Mutations in a minibinder against MtrA

The starting design is a helical minibinder of 74 residues that rests its second and third helices against MtrA, a DNA-binding response regulator from an Anaerolineae bacterium. All structures and binding effects described here come from computational prediction, not from laboratory measurement.

Target sequence: MSNLTKVLLVDDDPSTRHLFEAVLEYHNIQLMIAGSESEAVECLKETSPDIIVLDIVLPGKDGYKVLKTLRATPQCQCPVIATTAYYTLDSLPEFVQRGFDGYLLKPIHPENLVQYLEGVVGG

Starting binder sequence: SKEEAKEVLELAKKLEKEGNLKEAVKAAYKLFEIWYKIVEEEDTEENAEAHKEAIRIYLRLRDKYKEKIKKENQ

On binder helix 2, Y29 and F32 cover target P110, while Y36, V39 and E40 gather around target S15. In the following loop, binder D43 hydrogen-bonds to target H18. Helix 3 lays I55 and L59 along a nonpolar strip formed by target L19, A22, V23 and Y26. Beside it, binder K52 and R56 form salt bridges with target E21 and E25, respectively. Each candidate is made from the best design so far, called the baseline, and compared with it.

1. Does A48F+R60L+R62K make the binder bind the target better? No, predicted binding is far worse. In the baseline, binder A48 rests against target H18, binder R60 grazes target Y26, and binder R62 hydrogen-bonds to the backbone of target E111. The candidate cannot be placed reliably on the target. A phenyl ring may crowd the space that alanine occupies, but its effect cannot be separated from the other mutations.

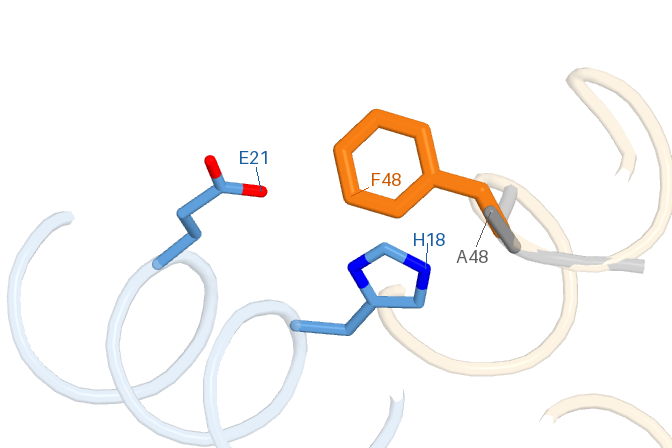
Close-up of A48F, with the old side chain in gray, the new one in orange, and target H18 and E21 in blue. In every panel, a dashed line is a polar contact in that particular model; the text goes by what most predictions agree on, which may be fewer bonds.

2. Does Y29E+E40D+L59M leave binding better or worse than the baseline's? Neither; modelled binding looks about equal, and the starting design stays. Binder E29 gives up tyrosine's contact with target P110 but hydrogen-bonds to target H109. Binder D40 still puts a negative charge near target D13, and binder M59 preserves the packing against target V23 and Y26. New salt bridges from binder R62 and K66 to target E111 may offset losses such as the contact between binder F32 and target L19.

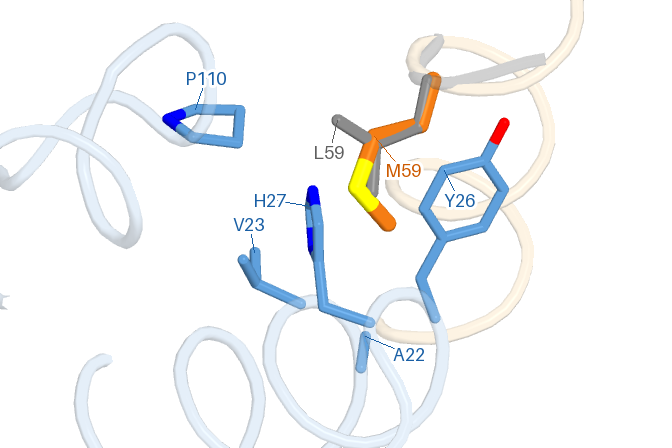
L59M is shown with target A22, V23, Y26 and P110.

3. Does the Y29S+V39S+L59K candidate bind less well than the baseline? Yes, it is predicted to bind far less well, and no dependable bound arrangement emerges. The original side chains cover target H109 and P110, P14 and S15, and V23 and Y26, respectively. Small serines and a charged lysine probably strip nonpolar packing from several parts of the interface at once.

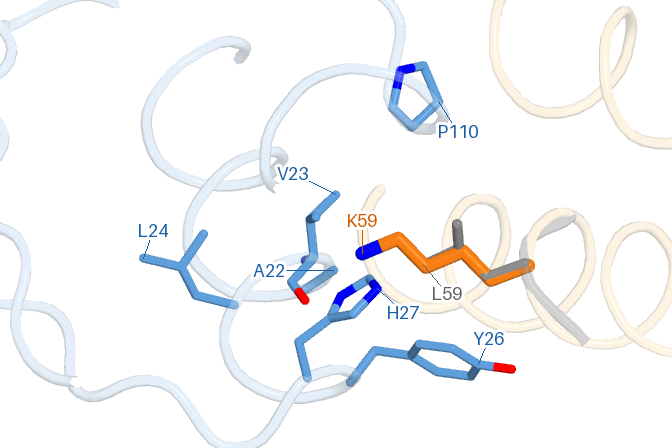
L59K is shown near target V23 and Y26, with the candidate laid onto the baseline's pose.

4. Is it true that R56H+Y58E+L59W would impair recognition of the target? True, computed recognition is severely impaired, and the binder's position becomes uncertain. In the baseline, binder R56 pairs with target E25, binder Y58 lies against target P110 and hydrogen-bonds to target E111, and binder L59 meets target V23 and Y26. A lost salt bridge, an acid beside target E111 and an oversized tryptophan are all plausible causes.

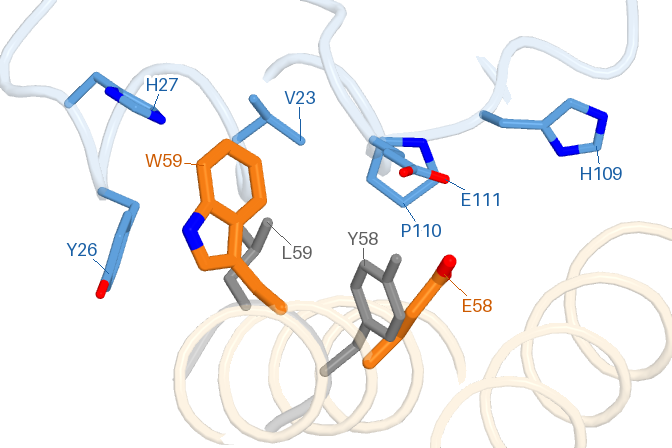
L59W and Y58E appear with target V23, Y26, P110 and E111.

5. Is E7R+E40Q+I55V neutral as far as binding goes? No, it is predicted to be beneficial, and it becomes the baseline. Binder Q40 removes a negative charge near target D13 and gains hydrogen bonding to target S15. The smaller binder V55 still reaches target L19 and A22, and binder H51 now touches target L19 too. Binder position 7 has no lasting target contact before or after. Relief of charge repulsion is a likely explanation, although Q40 is not tested alone.

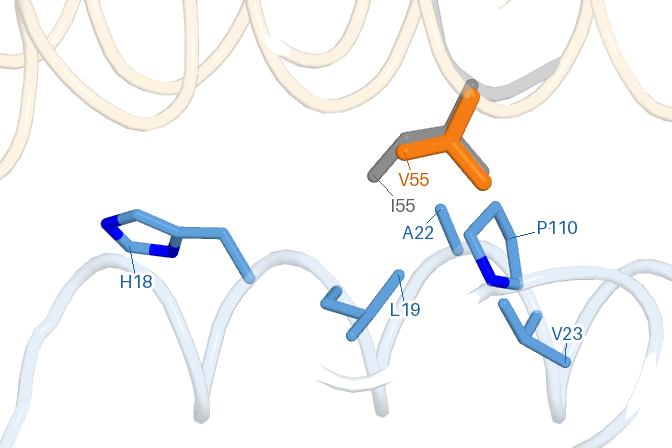
I55V is shown with target L19, A22, V23 and P110.

6. Does H51L weaken binding? No, it strengthens predicted binding and is carried forward. Histidine at this helix 3 position touches target S15, H18 and L19, whereas leucine touches only S15 and H18. Binder Q40 also loses a hydrogen bond to target S15, keeping the backbone one. These contacts do not explain the gain; perhaps leucine is less costly to bury than a polar histidine.

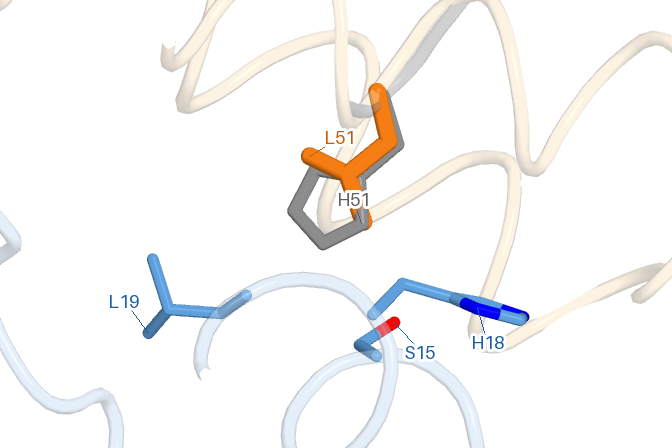
H51L is shown with target S15, H18 and L19.

7. Does F32D+D43E+D63M give better binding? No, the modelled result is much worse. Binder F32 lies against target L19 and P110, while aspartate there only skims target H109 and P110. Binder M63 loses the hydrogen bond and most of the contact with target Y26. Binder E43 retains the loop's contacts with target P14 and H18, so the other mutations are likelier causes. Added contacts from binder Y36 and V55 do not compensate.

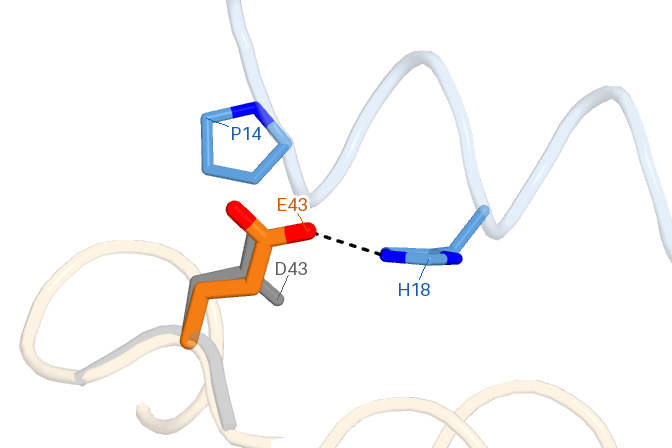
D43E appears beside target P14 and H18.

8. Does Y36V+R56E+D63T leave binding better or worse? Far worse in the prediction, which yields no trustworthy placement. In the baseline, binder Y36 spans target S15 and P107, binder R56 pairs with target E25, and binder D63 hydrogen-bonds to target Y26. Valine probably lacks the reach of tyrosine, and glutamate at binder position 56 could turn attraction into repulsion.

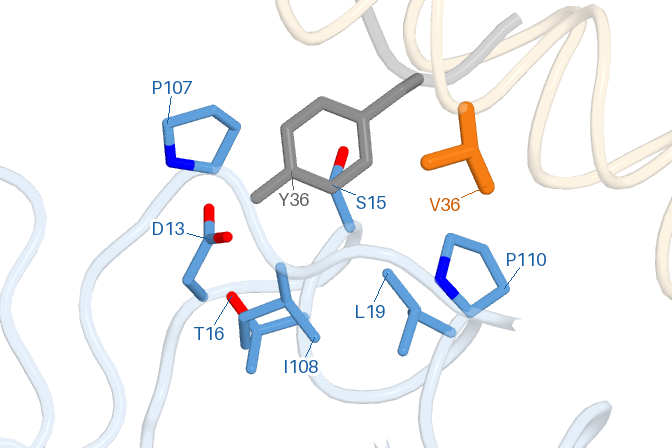
Y36V is shown with target D13, S15, T16, L19 and P107.

9. Does the F32W+R56N+D63Y candidate bind less well than the baseline? Yes, it is expected to bind less well. Binder W32 keeps the contacts with target L19 and P110 and adds target P107. However, binder N56 loses the salt bridge to target E25, and binder Y63 only brushes target Y26, with no hydrogen bond. Binder Q40 also loses the hydrogen bond it makes to target D13 in the baseline. These polar losses may outweigh the larger ring's extra packing.

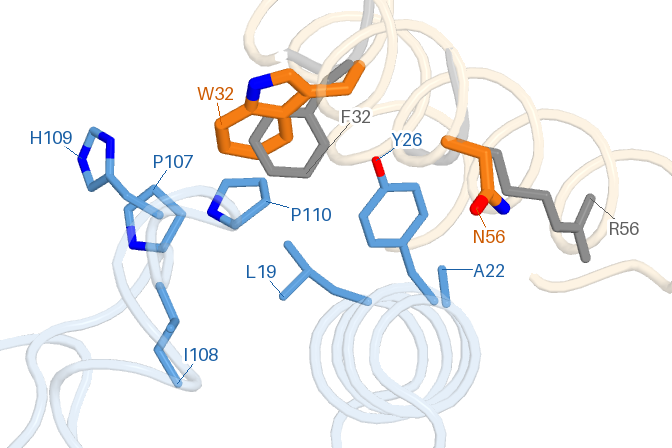
F32W and R56N appear with target L19, A22, Y26, P107 and P110.

10. Is it true that Y29R+V55P+R56T would impair recognition? True, predicted recognition suffers greatly, with no clear bound position. The replaced residues contact target H109 and P110, L19 and A22, and E25, respectively. Proline lacks the backbone hydrogen that a helix relies on and may distort helix 3, while threonine cannot maintain arginine's salt bridge.

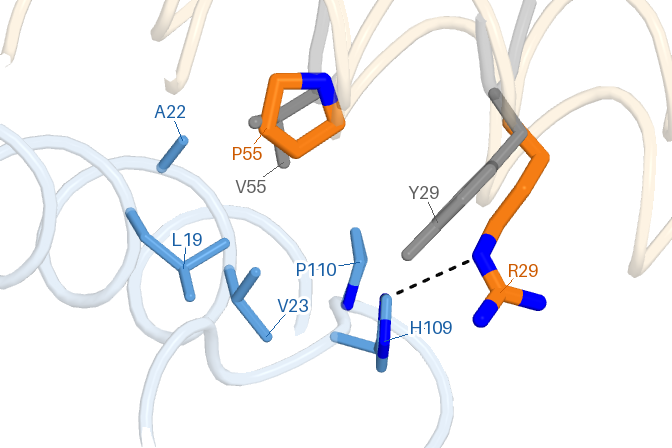
V55P and Y29R are shown with target L19, A22, H109 and P110.

11. Is K52Q a neutral mutation for binding? No, it is computed to be highly detrimental. Binder K52 lies along target H18, E21 and A22 and forms a salt bridge with that glutamate. With glutamine in its place, the binder has no reliable seat on the target. This lone mutation shows that the prediction depends on the lysine, probably because its positive charge suits the acidic edge of the target helix.

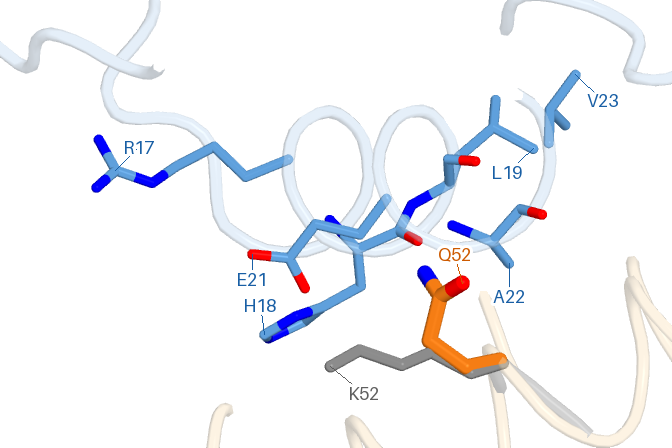
K52Q is shown near target H18, E21 and A22, with the candidate laid onto the baseline's pose.

12. Does D43L+Y58L+D63E weaken binding? Yes, modelled binding weakens. Binder L43 and L58 still touch target P14 and P110, respectively, but lose the hydrogen bonds to target H18 and E111. Binder E63 keeps its bond to target Y26, while the salt bridge from binder R56 to target E25 disappears. Packing alone may be insufficient at binder positions 43 and 58.

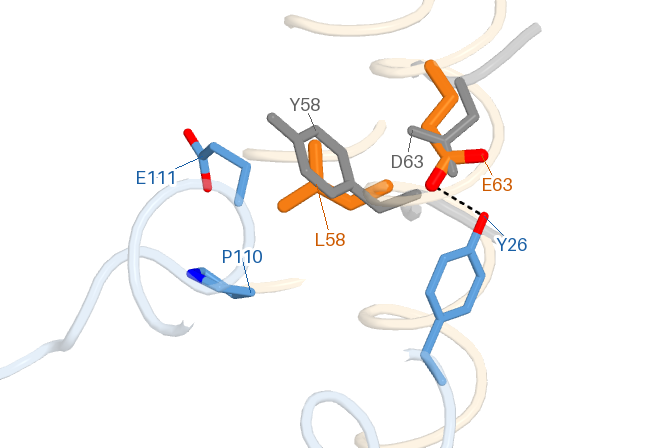
Y58L and D63E appear with target Y26, P110 and E111.

13. Does F32N+Q40H+L59V make the binder bind better? No, it is predicted to bind worse. Binder N32 touches target H109 and P110 but no longer target L19, and binder V59 retains target Y26 but loses V23. Binder H40 preserves hydrogen bonding to target D13 and S15. Thinner coverage of the nonpolar strip may be responsible, along with lost polar links from binder R56 and Y58 to target E25 and E111.

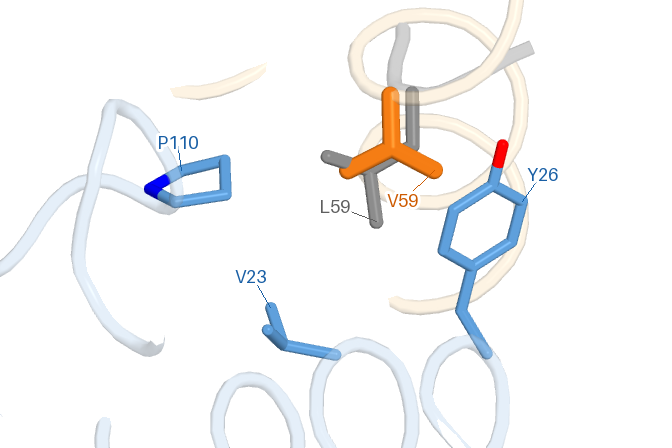
L59V is shown with target V23, Y26 and P110.

14. Does Y36P+V39L+A48L leave binding better or worse than the baseline's? Computed binding is much worse. Binder P36 still meets target P107 but loses tyrosine's packing and backbone hydrogen bond with target S15. Binder L39 loses target P14, although binder L48 now reaches target P14 and S15 as well as H18. Proline may disturb helix 2, and the larger leucines may shift the fit.

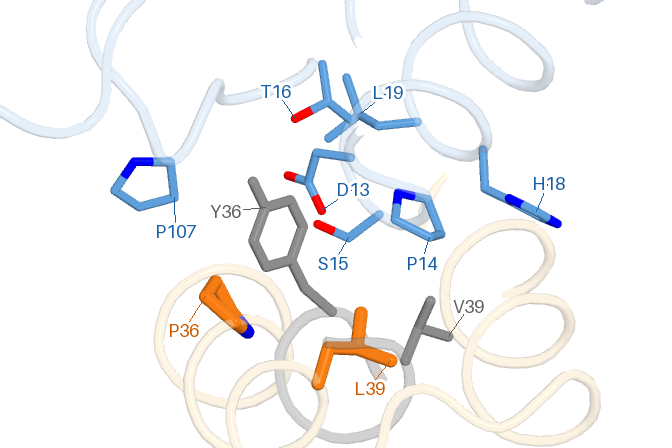
Y36P and V39L appear with target P14, S15, H18 and P107.

15. Does the E45K candidate bind less well than the baseline? No, it is expected to bind about as well, and the baseline is unchanged. Neither glutamate nor lysine at this early position in helix 3 holds a consistent contact with the target, which probably explains why reversing the charge matters so little.

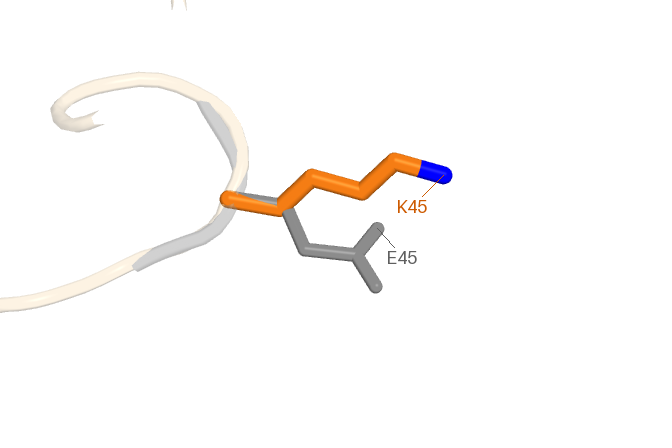
E45K is shown with no target residue close enough to be drawn.

16. Is it true that V8T+R62Y+K66M would impair recognition? Not true; predicted recognition improves, and these mutations are kept. Binder Y62 rests against target E111 without arginine's hydrogen bond to its backbone. Binder positions 8 and 66 have no persistent target contact before or after. Elsewhere, binder Y36 gains a hydrogen bond to target T16 and binder L59 reaches target E111, while binder Y29 leaves target P110. The gain may reflect a small resettling of the interface, and no single mutation can be credited.

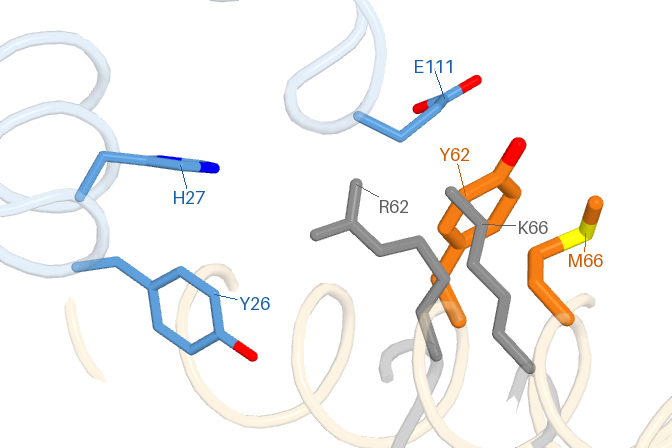
R62Y and K66M are shown with target Y26, H27 and E111.

The best design overall is candidate 16, which carries E7R+V8T+E40Q+H51L+I55V+R62Y+K66M. It is predicted to bind far better than the starting design, and its interface is modelled with confidence.

Final binder sequence: SKEEAKRTLELAKKLEKEGNLKEAVKAAYKLFEIWYKIVQEEDTEENAEALKEAVRIYLRLYDKYMEKIKKENQ

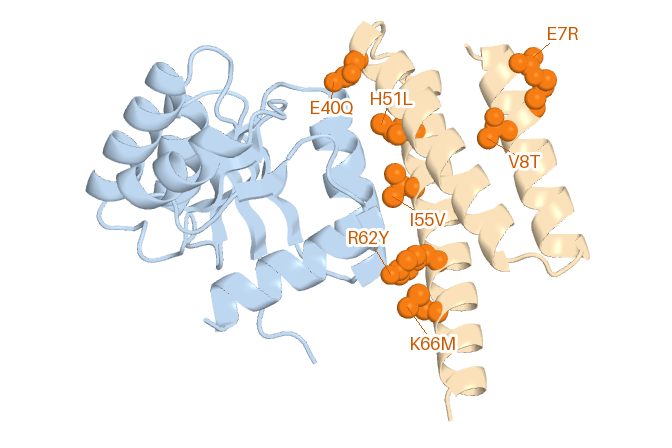
The whole final complex is shown with the target in pale blue, the binder in pale orange, and side chains that differ from the start as orange spheres.

Against this target, the predictions favor a nonpolar center bordered by well-matched polar groups. Binder F32, V55 and L59 cover target L19, A22, V23, Y26 and P110, and binder V39 covers target P14. Tyrosines at binder positions 36 and 58 combine packing with hydrogen bonds around target S15, T16 and E111. The clearest preferences, each tested alone, are leucine over histidine at binder position 51 and lysine over glutamine at binder position 52, opposite target E21.

Evidence from combined mutations is less certain. It favors a neutral hydrogen-bonding residue at binder position 40 near target D13, arginine at binder position 56, and acids at binder positions 43 and 63 facing target H18 and Y26. Tyrosine is well accommodated at binder position 62. The predictions disfavor combinations that put proline in the contacting helices, place small polar or charged side chains on the nonpolar center, or remove the positive charges facing target E21 and E25.